A phenylalanine sits in a loop of the target, a DUF4286 family protein from Acidocella sp., and several side chains of the starting nanobody gather around it. All structures and effects on binding here are presumably reasonable estimates from computer prediction; none has been measured.

Target sequence: SEEPEMPNTLMLVFTKPLSPELEGEYNEWYSNKHLWDLTGVPGVIAATRYSMAEAFVPPGAPDGPRNYLAIYEIEGDSAEDIQRFWDALIAGIGFGGVDASATLDFSTISVSFAVPITPRVTRG

Starting nanobody: QVQLVESGGGLVQPGGRLRLSCAASGFIFNIINVQWYRQSPGTERELVAAIDYSGSSIDYGDSVKGRFTISRDNAKTTVYLEMNSLKPEDTATYYCSALWVFIVYWGRGTQVTVSS

Predicted complex (target, then binder):
């Protein structure tokens, strides 16, 4: 029998600009260089950025980041697959040699991984 | 192994000056960005100064603009923070931080105490 198609493993990266004055430069660098550079790392399937700073916040929602979120779709779903990807990322494999910006707040960067546990559910 | 070591802190009188150093090892130094942060007990970590890998993009926290200067020496793999006109409110532990991709490395900090 055919198994349902599972979505990809995600790497979720929350960041924010260092200051409002640097937000434009931060977004330009992140969207036009950094995001693209990371798609060159072996195992990255796709990448998309989201703005949480302008998103609707439901009444009574708990405190959370009002930042930007980058979601990277990653090949594989085992701990070994994720570790291999991480090692390649830290080694700079697939970059153009430089990945740097001083425009983001170093004190609030958050990185986590999420492995899919359901297929993508739609009404069809 | 990646390491950041701060030095140059100490006790100084108001109006005095200090120079902090952040020595980096285990990095390709000419591609890392460095920021200085400070923290007093019971407060959140506060940005002091930022310098990009090229030295051409520099920013300062509002409370230190005009008094502090950040610089880097790639030959010595070190970032400096020159602190002038020091005030009691500058008393804090000062940390340097480096970013590679989205991995942030922190030093252990150096204490600066401004007291008469």
């Amino acid at each position: 029998s055919e198994e349902p198609e599972m979505p990809n493993t995600l790497m979720l990266v929350f960041t924010k600009p260092l200051s409002p004055e640097l937000e434009g430069e931060y977004n330009e660098w992140y969207s036009n260089k950094h995001l693209w550079d990371l798609t060159g790392v072996p195992g990255v399937i796709a990448a998309t950025r989201y703005s949480m700073a302008e998103a609707f916040v439901p009444p009574g929602a708990p405190d959370g980041p009002r930042n930007y979120l980058a979601i990277y779709e990653i090949e594989g779903d085992s701990a070994e697959d994720i570790q291999r990807f991480w090692d390649a990322l830290i080694a700079g494999i697939g970059f153009g040699g430089v990945d740097a910006s001083a425009t983001l707040d170093f004190s609030t960067i958050s990185v986590s991984f999420a492995v899919p546990i359901t297929p993508r559910v739609t009404r069809g | 192994q990646v390491q950041l070591v701060e030095s140059g802190g100490g006790l100084v009188q108001p109006g005095g000056r200090l120079r902090l150093s952040c020595a980096a090892s285990g990095f390709i130094f000419n591609i890392i960005n460095v920021q200085w942060y400070r923290q007093s007990p019971g407060t959140e970590r506060e940005l002091v100064a930022a310098i990009d890998y090229s030295g051409s993009s520099i920013d300062y926290g509002d409370s230190v603009k005009g008094r502090f200067t950040i610089s880097r020496d790639n030959a010595k793999t070190t970032v400096y923070l020159e602190m002038n006109s020091l005030k009691p409110e500058d008393t804090a532990t000062y940390y340097c931080s480096a970013l590679w991709v989205f991995i942030v490395y922190w030093g252990r900090g150096t204490q600066v105490t401004v007291s008469s």

Numbering runs sequentially along each chain, not by an antibody scheme, and every change is made in the binder. The phenylalanine is target F106, part of a long loop stretch from F95 to I109, which the binder meets with CDR1, CDR3 and framework residues. CDR3 also reaches a helix bearing target W86, L89 and I90. Each mutant is built on, and compared with, the best design so far, the working design.

## Mutant 1

What F102→E/V104→L is predicted to do to binding is weaken it sharply. In CDR3, binder F102 lies among target M11, V13, L38, L89 and V111, while binder V104 touches target F106 and I109. The mutant has no reliable pose. Burying a charge among those hydrophobic side chains is plausibly costly, though the leucine may contribute.

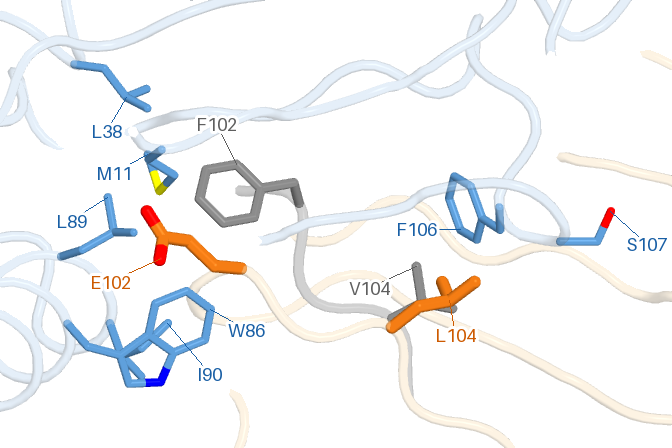
F102→E/V104→L laid onto the earlier pose near target M11, L38, L89 and F106, with old side chains gray, new ones orange and target residues blue. Each close-up shows one of several predicted models, with close polar atoms joined by dashes; the text counts only contacts that most of the models share.

## Mutant 2

After D59→S/V101→F, the binder is predicted to bind more loosely. Binder D59 in CDR2 touches target L22, and binder V101 in CDR3 rests against target L89 and F95. The new pose is uncertain. A ring may be too bulky for the valine's space, but we cannot separate that from shortening D59.

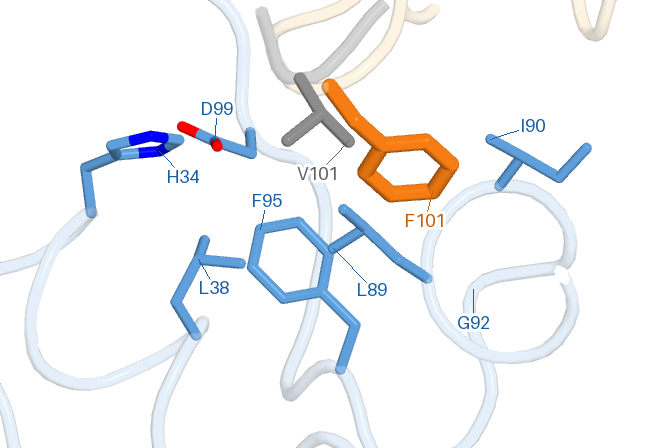
V101→F with target L89, I90 and F95.

## Mutant 3

After Q35→V/I51→Y, the binder is expected to hold the target far more loosely than the working design does. Binder Q35 in CDR1 contacts target L18 and F106 and hydrogen-bonds to the backbone of target L104; binder I51 only grazes target A102. No dependable pose emerges. Valine cannot make that bond, which may explain part of the loss.

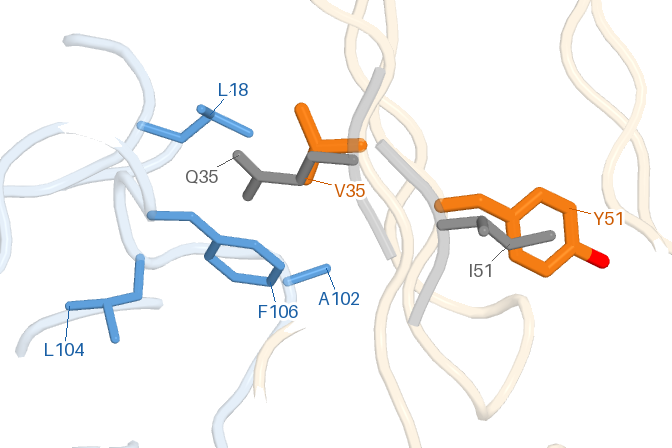
Q35→V/I51→Y with target L18, A102, L104 and F106.

## Mutant 4

Predicted engagement of the target by the L99→R/F102→L mutant wanes steeply. Binder L99 in CDR3 sits against target L104, F106 and I109, a greasy surface that probably suits a long, charged arginine poorly. The other change removes the ring from F102's hydrophobic cluster. With no trustworthy pose, neither can be singled out.

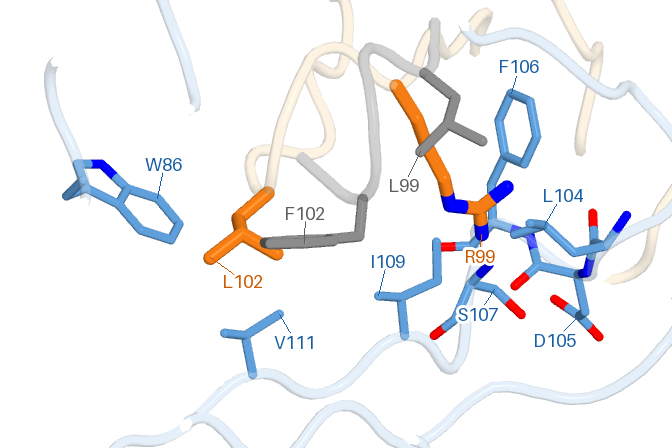
L99→R/F102→L laid onto the earlier pose near target L104, F106, I109 and V111.

## Mutant 5

What N33→E/L99→E does to modelled binding is weaken it greatly. Binder N33 in CDR1 lies along target A100, S101 and A102, hydrogen-bonding to the S101 backbone. The mutant finds no convincing pose. Both glutamates may be ill placed, one facing a closely approached backbone and the other the nonpolar patch around target F106.

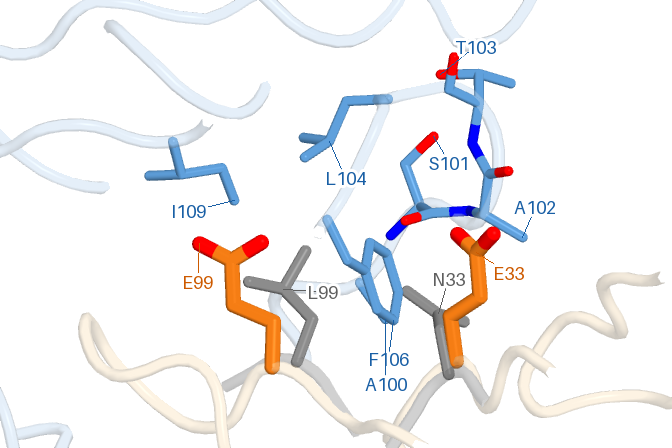
N33→E/L99→E laid onto the earlier pose near target S101, A102, L104 and F106.

## Mutant 6

After L99→P/I103→Y, the binder is expected to bind much as before. Binder P99 keeps only target F106 of the leucine's partners, and Y103 in CDR3 keeps target W86 but loses I90. The pose shifts: binder F102 gains target I109, while binder N33 leaves target S101 and A102. Position 99 apparently can do without leucine's reach. The starting sequence remains the working design.

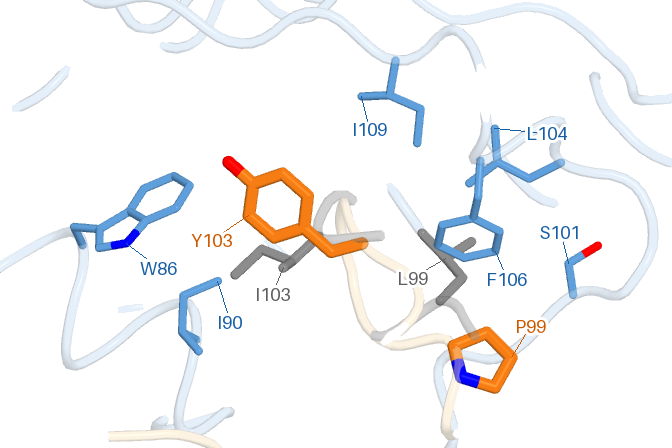
L99→P/I103→Y with target W86, I90, F106 and I109.

## Mutant 7

After A98→T/F102→Q, the binder is predicted to grip far more loosely than the working design does. Binder A98 in CDR3 just brushes target F106, so a branched threonine might crowd it. Glutamine may forfeit the hydrophobic contacts of binder F102 without finding polar partners. The pose is too uncertain to test either idea.

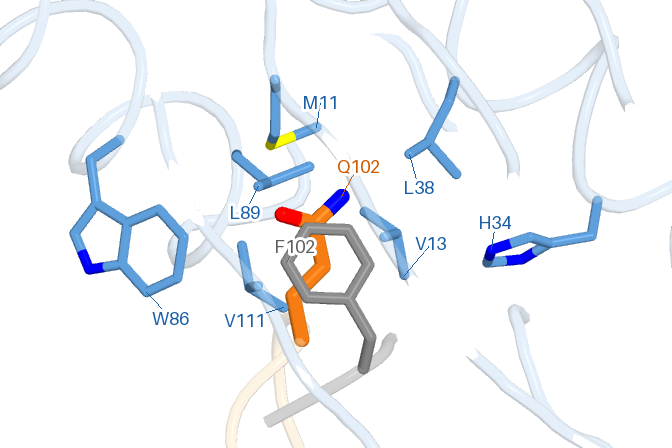
F102→Q laid onto the earlier pose near target M11, V13, H34 and L38.

## Mutant 8

Computed engagement by the I31→T/N33→F/F102→W mutant falls sharply. In CDR1, threonine replaces the isoleucine touching target V98, and phenylalanine cannot supply N33's side-chain hydrogen bond to the target S101 backbone. No credible pose remains. Larger rings at binder positions 33 and 102 may simply not fit.

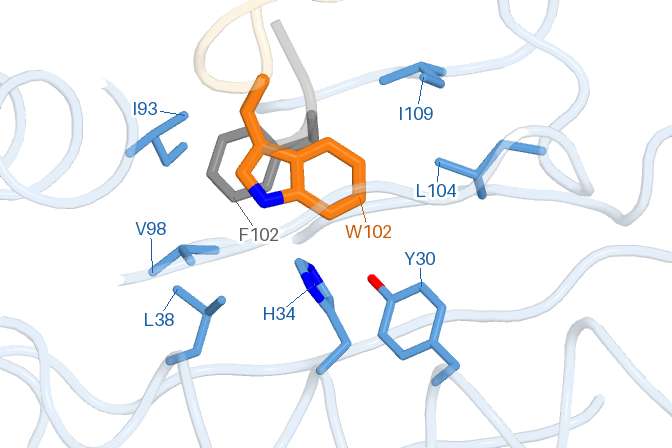
F102→W with target Y30, H34, L38 and L104.

## Mutant 9

What I31→K/L99→A/V104→P is predicted to do to binding is strengthen it. Binder K31 now only skims target V98, A99 keeps just target F106, and P104 keeps just target I109. Yet binder S97 gains target F106, binder Q35 bonds to that residue's backbone, and binder N33 moves its backbone partner from target S101 to A100.

Smaller CDR3 side chains may let the target loop settle closer, though no change is isolated. All three enter the working design.

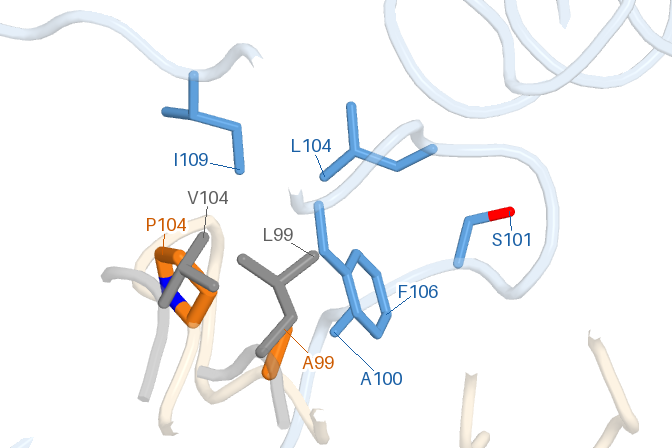
L99→A/V104→P with target A100, L104, F106 and I109.

## Mutant 10

After W100→P/V101→I, the binder is predicted to bind tighter. In CDR3, binder W100 touches target V98 and bonds to the backbone of target I90; P100 instead rests on target I93. Binder I101 trades target F95 for L89, I93 and V98, adding a backbone-to-backbone hydrogen bond with V98. Elsewhere, binder I28 gains target G94 and F95, and binder Q35 bonds to the target A102 backbone.

Proline may steady the loop while isoleucine fills more hydrophobic space. Both are carried forward.

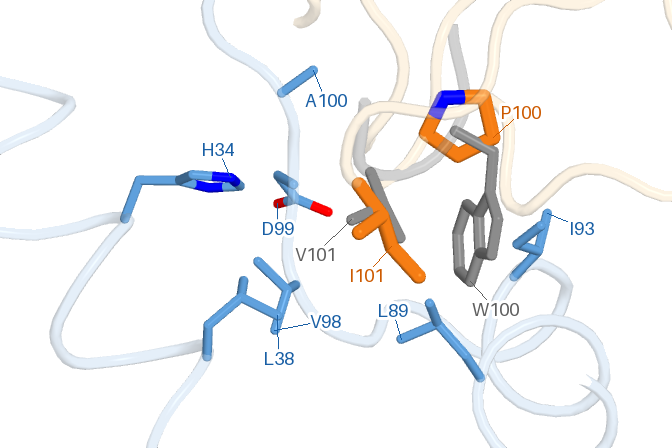
W100→P/V101→I with target L89, I93 and V98.

## Mutant 11

After I28→T/N33→T/F102→L, the binder is expected to hold on about as tightly as the working design does. Binder T28 in CDR1 loses target G94, F95 and G96, while T33 adds hydrogen bonds to target D99. Binder L102 leaves the ring's hydrophobic cluster for target Y30, H34, A100 and L104. Binder Q35, I101 and I103 each shed some packing.

Gains and losses seem to cancel, and the working design stands. Notice that position 102 can reach different surroundings.

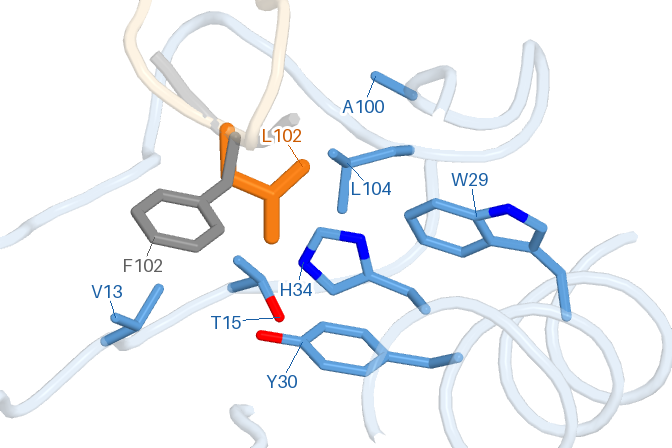
F102→L with target Y30, H34, A100 and L104.

## Mutant 12

Predicted engagement by the I101→V/I103→P/Y105→F mutant drops steeply. Binder I101, I103 and Y105, all in CDR3, touch target I93, and the isoleucines also meet target L89. Afterwards, V101 and F105 have no stable contact, P103 retains only target W86, and binder F102 loses target M11 and L38. Trimming these side chains together appears to peel CDR3 off the helix.

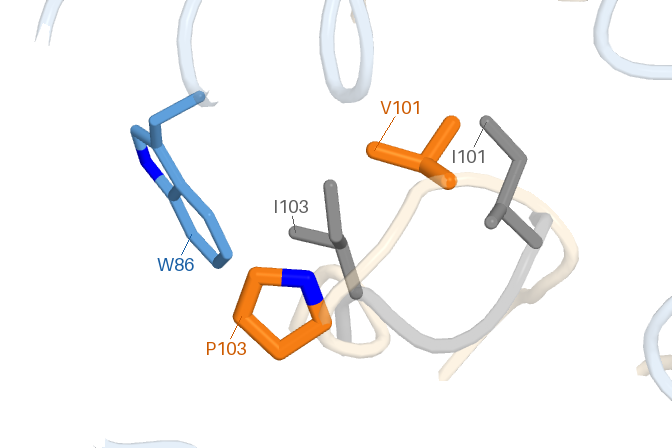
I101→V/I103→P with target W86, the old binder laid onto the new pose.

## Mutant 13

What Q35→W/I103→L does to computed binding is weaken it severely. Binder Q35 hydrogen-bonds to the backbone of target A102 and L104, an arrangement a bulky indole is unlikely to reproduce. Leucine reshapes the side chain lying on target W86, L89, I90 and I93. No reliable pose shows how the cost divides.

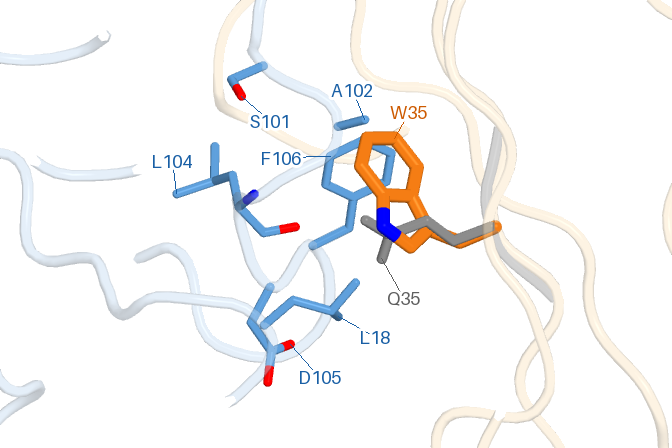
Q35→W laid onto the earlier pose near target L18, A102, L104 and F106.

## Mutant 14

After S97→G/I103→L, the binder is expected to bind more loosely. Without the serine side chain, binder G97 in CDR3 hardly reaches target F106. Binder L103 keeps target W86 but loses L89, I90 and I93, and binder Y105 also leaves I93. Leucine and isoleucine are isomers, so branching may matter here. The loss is milder than in mutant 13, which shares I103→L, hinting that Q35→W adds its own cost.

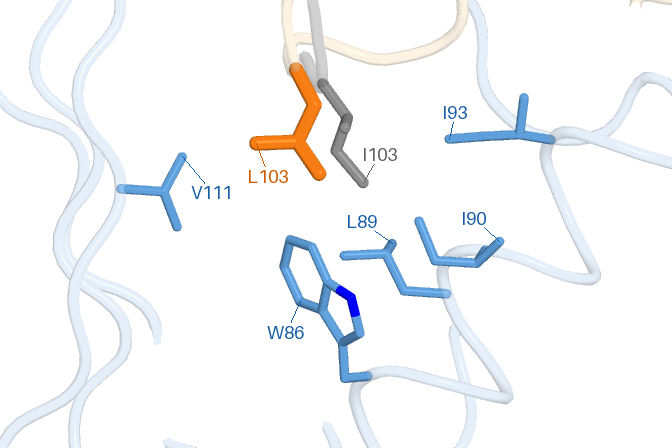
I103→L with target W86, L89, I90 and I93.

## Mutant 15

After K31→R/Q35→W/P104→K, the binder is predicted to hold on far more weakly than the working design does. Binder K31 makes only glancing contact with target G96 and D99, so arginine seems the mildest change. Tryptophan again displaces Q35's amide, and lysine puts a charge where binder P104 meets target I109. Either could explain why no firm pose is found.

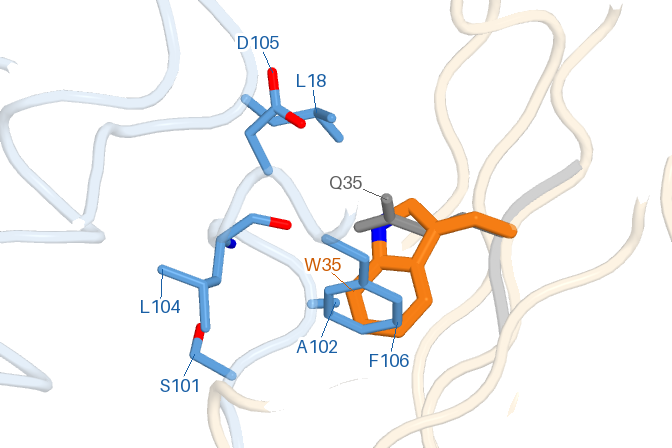
Q35→W laid onto the earlier pose near target A102, L104, D105 and F106.

## Mutant 16

Modelled engagement by the N33→P/F102→N mutant intensifies. Binder P33 gives up the bond to the target A100 backbone but lies along target A100, S101 and A102. Binder N102 abandons target M11, V13, L38 and V111 and hydrogen-bonds to target Y30 and H34. Binder I32 gains target V98, and binder I101 now pairs its backbone with target D99, while Q35 loses target L18 and I103 loses target I93.

A short amide seems to suit this polar pair. Glutamine fared badly in mutant 7, but its length, accompanying change and background all differ. Both changes join the working design, and they share the credit.

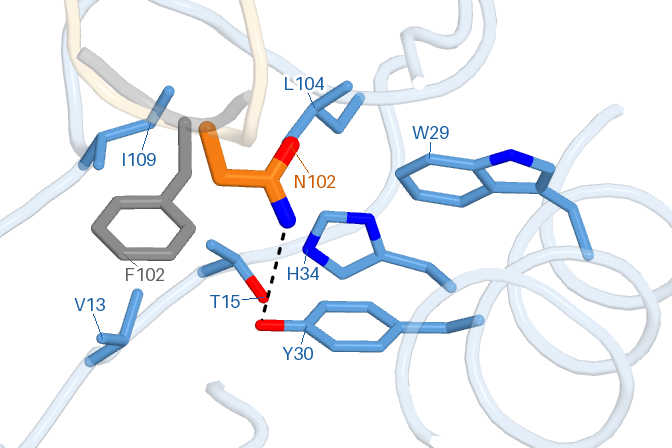
F102→N with target W29, Y30 and H34.

## Mutant 17

What P33→Y/P104→R is expected to do to binding is weaken it greatly. The binder's compact prolines rest on target A100 to A102 and on target I109, respectively. Their replacements leave no dependable pose. Bulk at 33, charge at 104 or lost backbone rigidity could each be responsible.

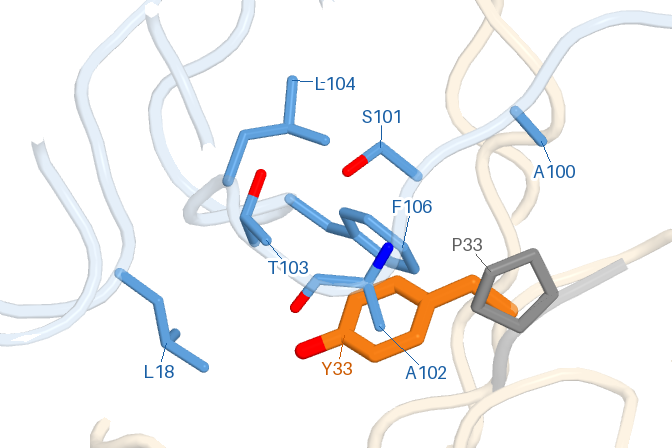
P33→Y laid onto the earlier pose near target A100, S101 and A102.

## Mutant 18

After Q35→T/S97→I, the binder is predicted to bind far more loosely. Binder Q35 and S97 both touch target F106. Threonine is polar but probably too short to reach the backbone of target A102 and L104, and isoleucine may crowd the ring. The pose is unreliable, so both remain inferences.

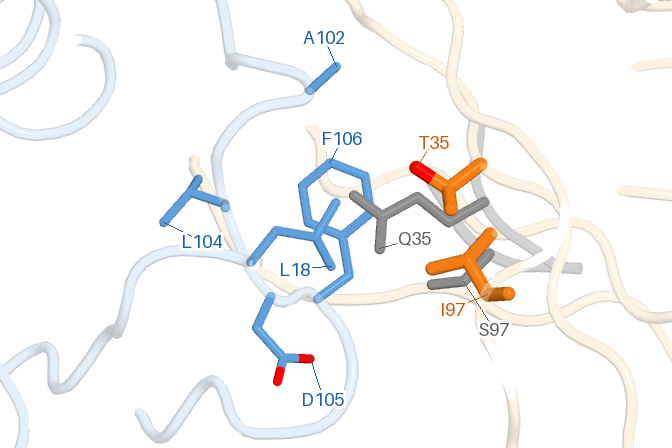
Q35→T/S97→I with target A102, L104 and F106.

## Mutant 19

After Q35→V/I103→M, the binder is predicted to cling far less tightly than the working design does. Valine removes binder Q35's hydrogen bonds, and flexible methionine replaces the isoleucine seated on target W86, L89 and I90. No convincing pose results. Every replacement of Q35 accompanies a large predicted loss, although none is tested alone.

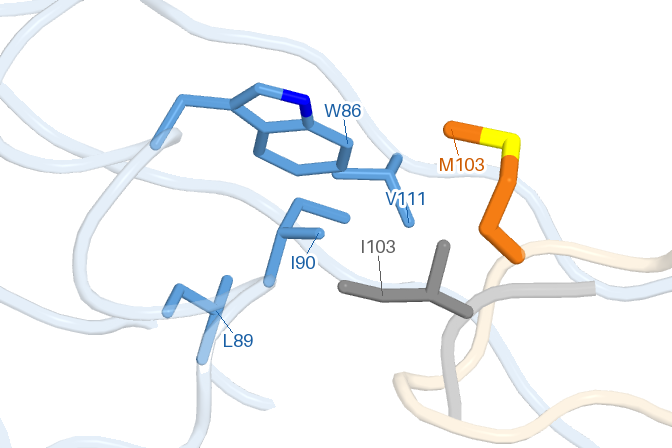
I103→M with target W86, L89, I90 and V111.

## What the target wants

The best design overall is mutant 16, carrying I31→K/N33→P/L99→A/W100→P/V101→I/F102→N/V104→P. Its interface is modelled with confidence, and it is predicted to bind far better than the start.

Final sequence: QVQLVESGGGLVQPGGRLRLSCAASGFIFNKIPVQWYRQSPGTERELVAAIDYSGSSIDYGDSVKGRFTISRDNAKTTVYLEMNSLKPEDTATYYCSAAPINIPYWGRGTQVTVSS

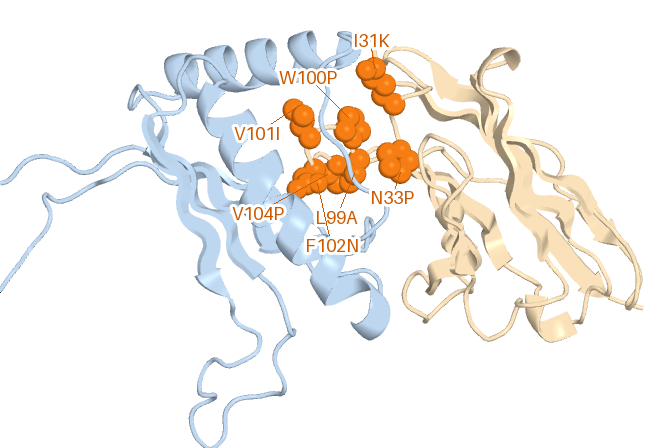
The final complex, with the target pale blue, the binder pale orange and side chains that differ from the start as orange spheres.

At the target loop around F106, the predictions favor glutamine at binder position 35 to bond with the backbone, and small residues such as S97 and A99 beside the ring. Compact prolines suit binder positions 33 and 104. The binder's framework Y37 bonds to target D105 and the F106 backbone, and its W106 touches target F106 and S107, though neither is ever varied.

Along the helix from target W86 to I93, the predictions favor binder P100, isoleucines at 101 and 103, and the retained Y105. At binder position 102, they favor asparagine reaching target Y30 and H34, although hydrophobic residues can also be accommodated.

Because the changes come in groups, these preferences are inferred. The predictions argue against replacing binder Q35, putting aromatic bulk at 33 or 101, trimming the side chains that face the helix, and placing charges at 99, 102 or 104.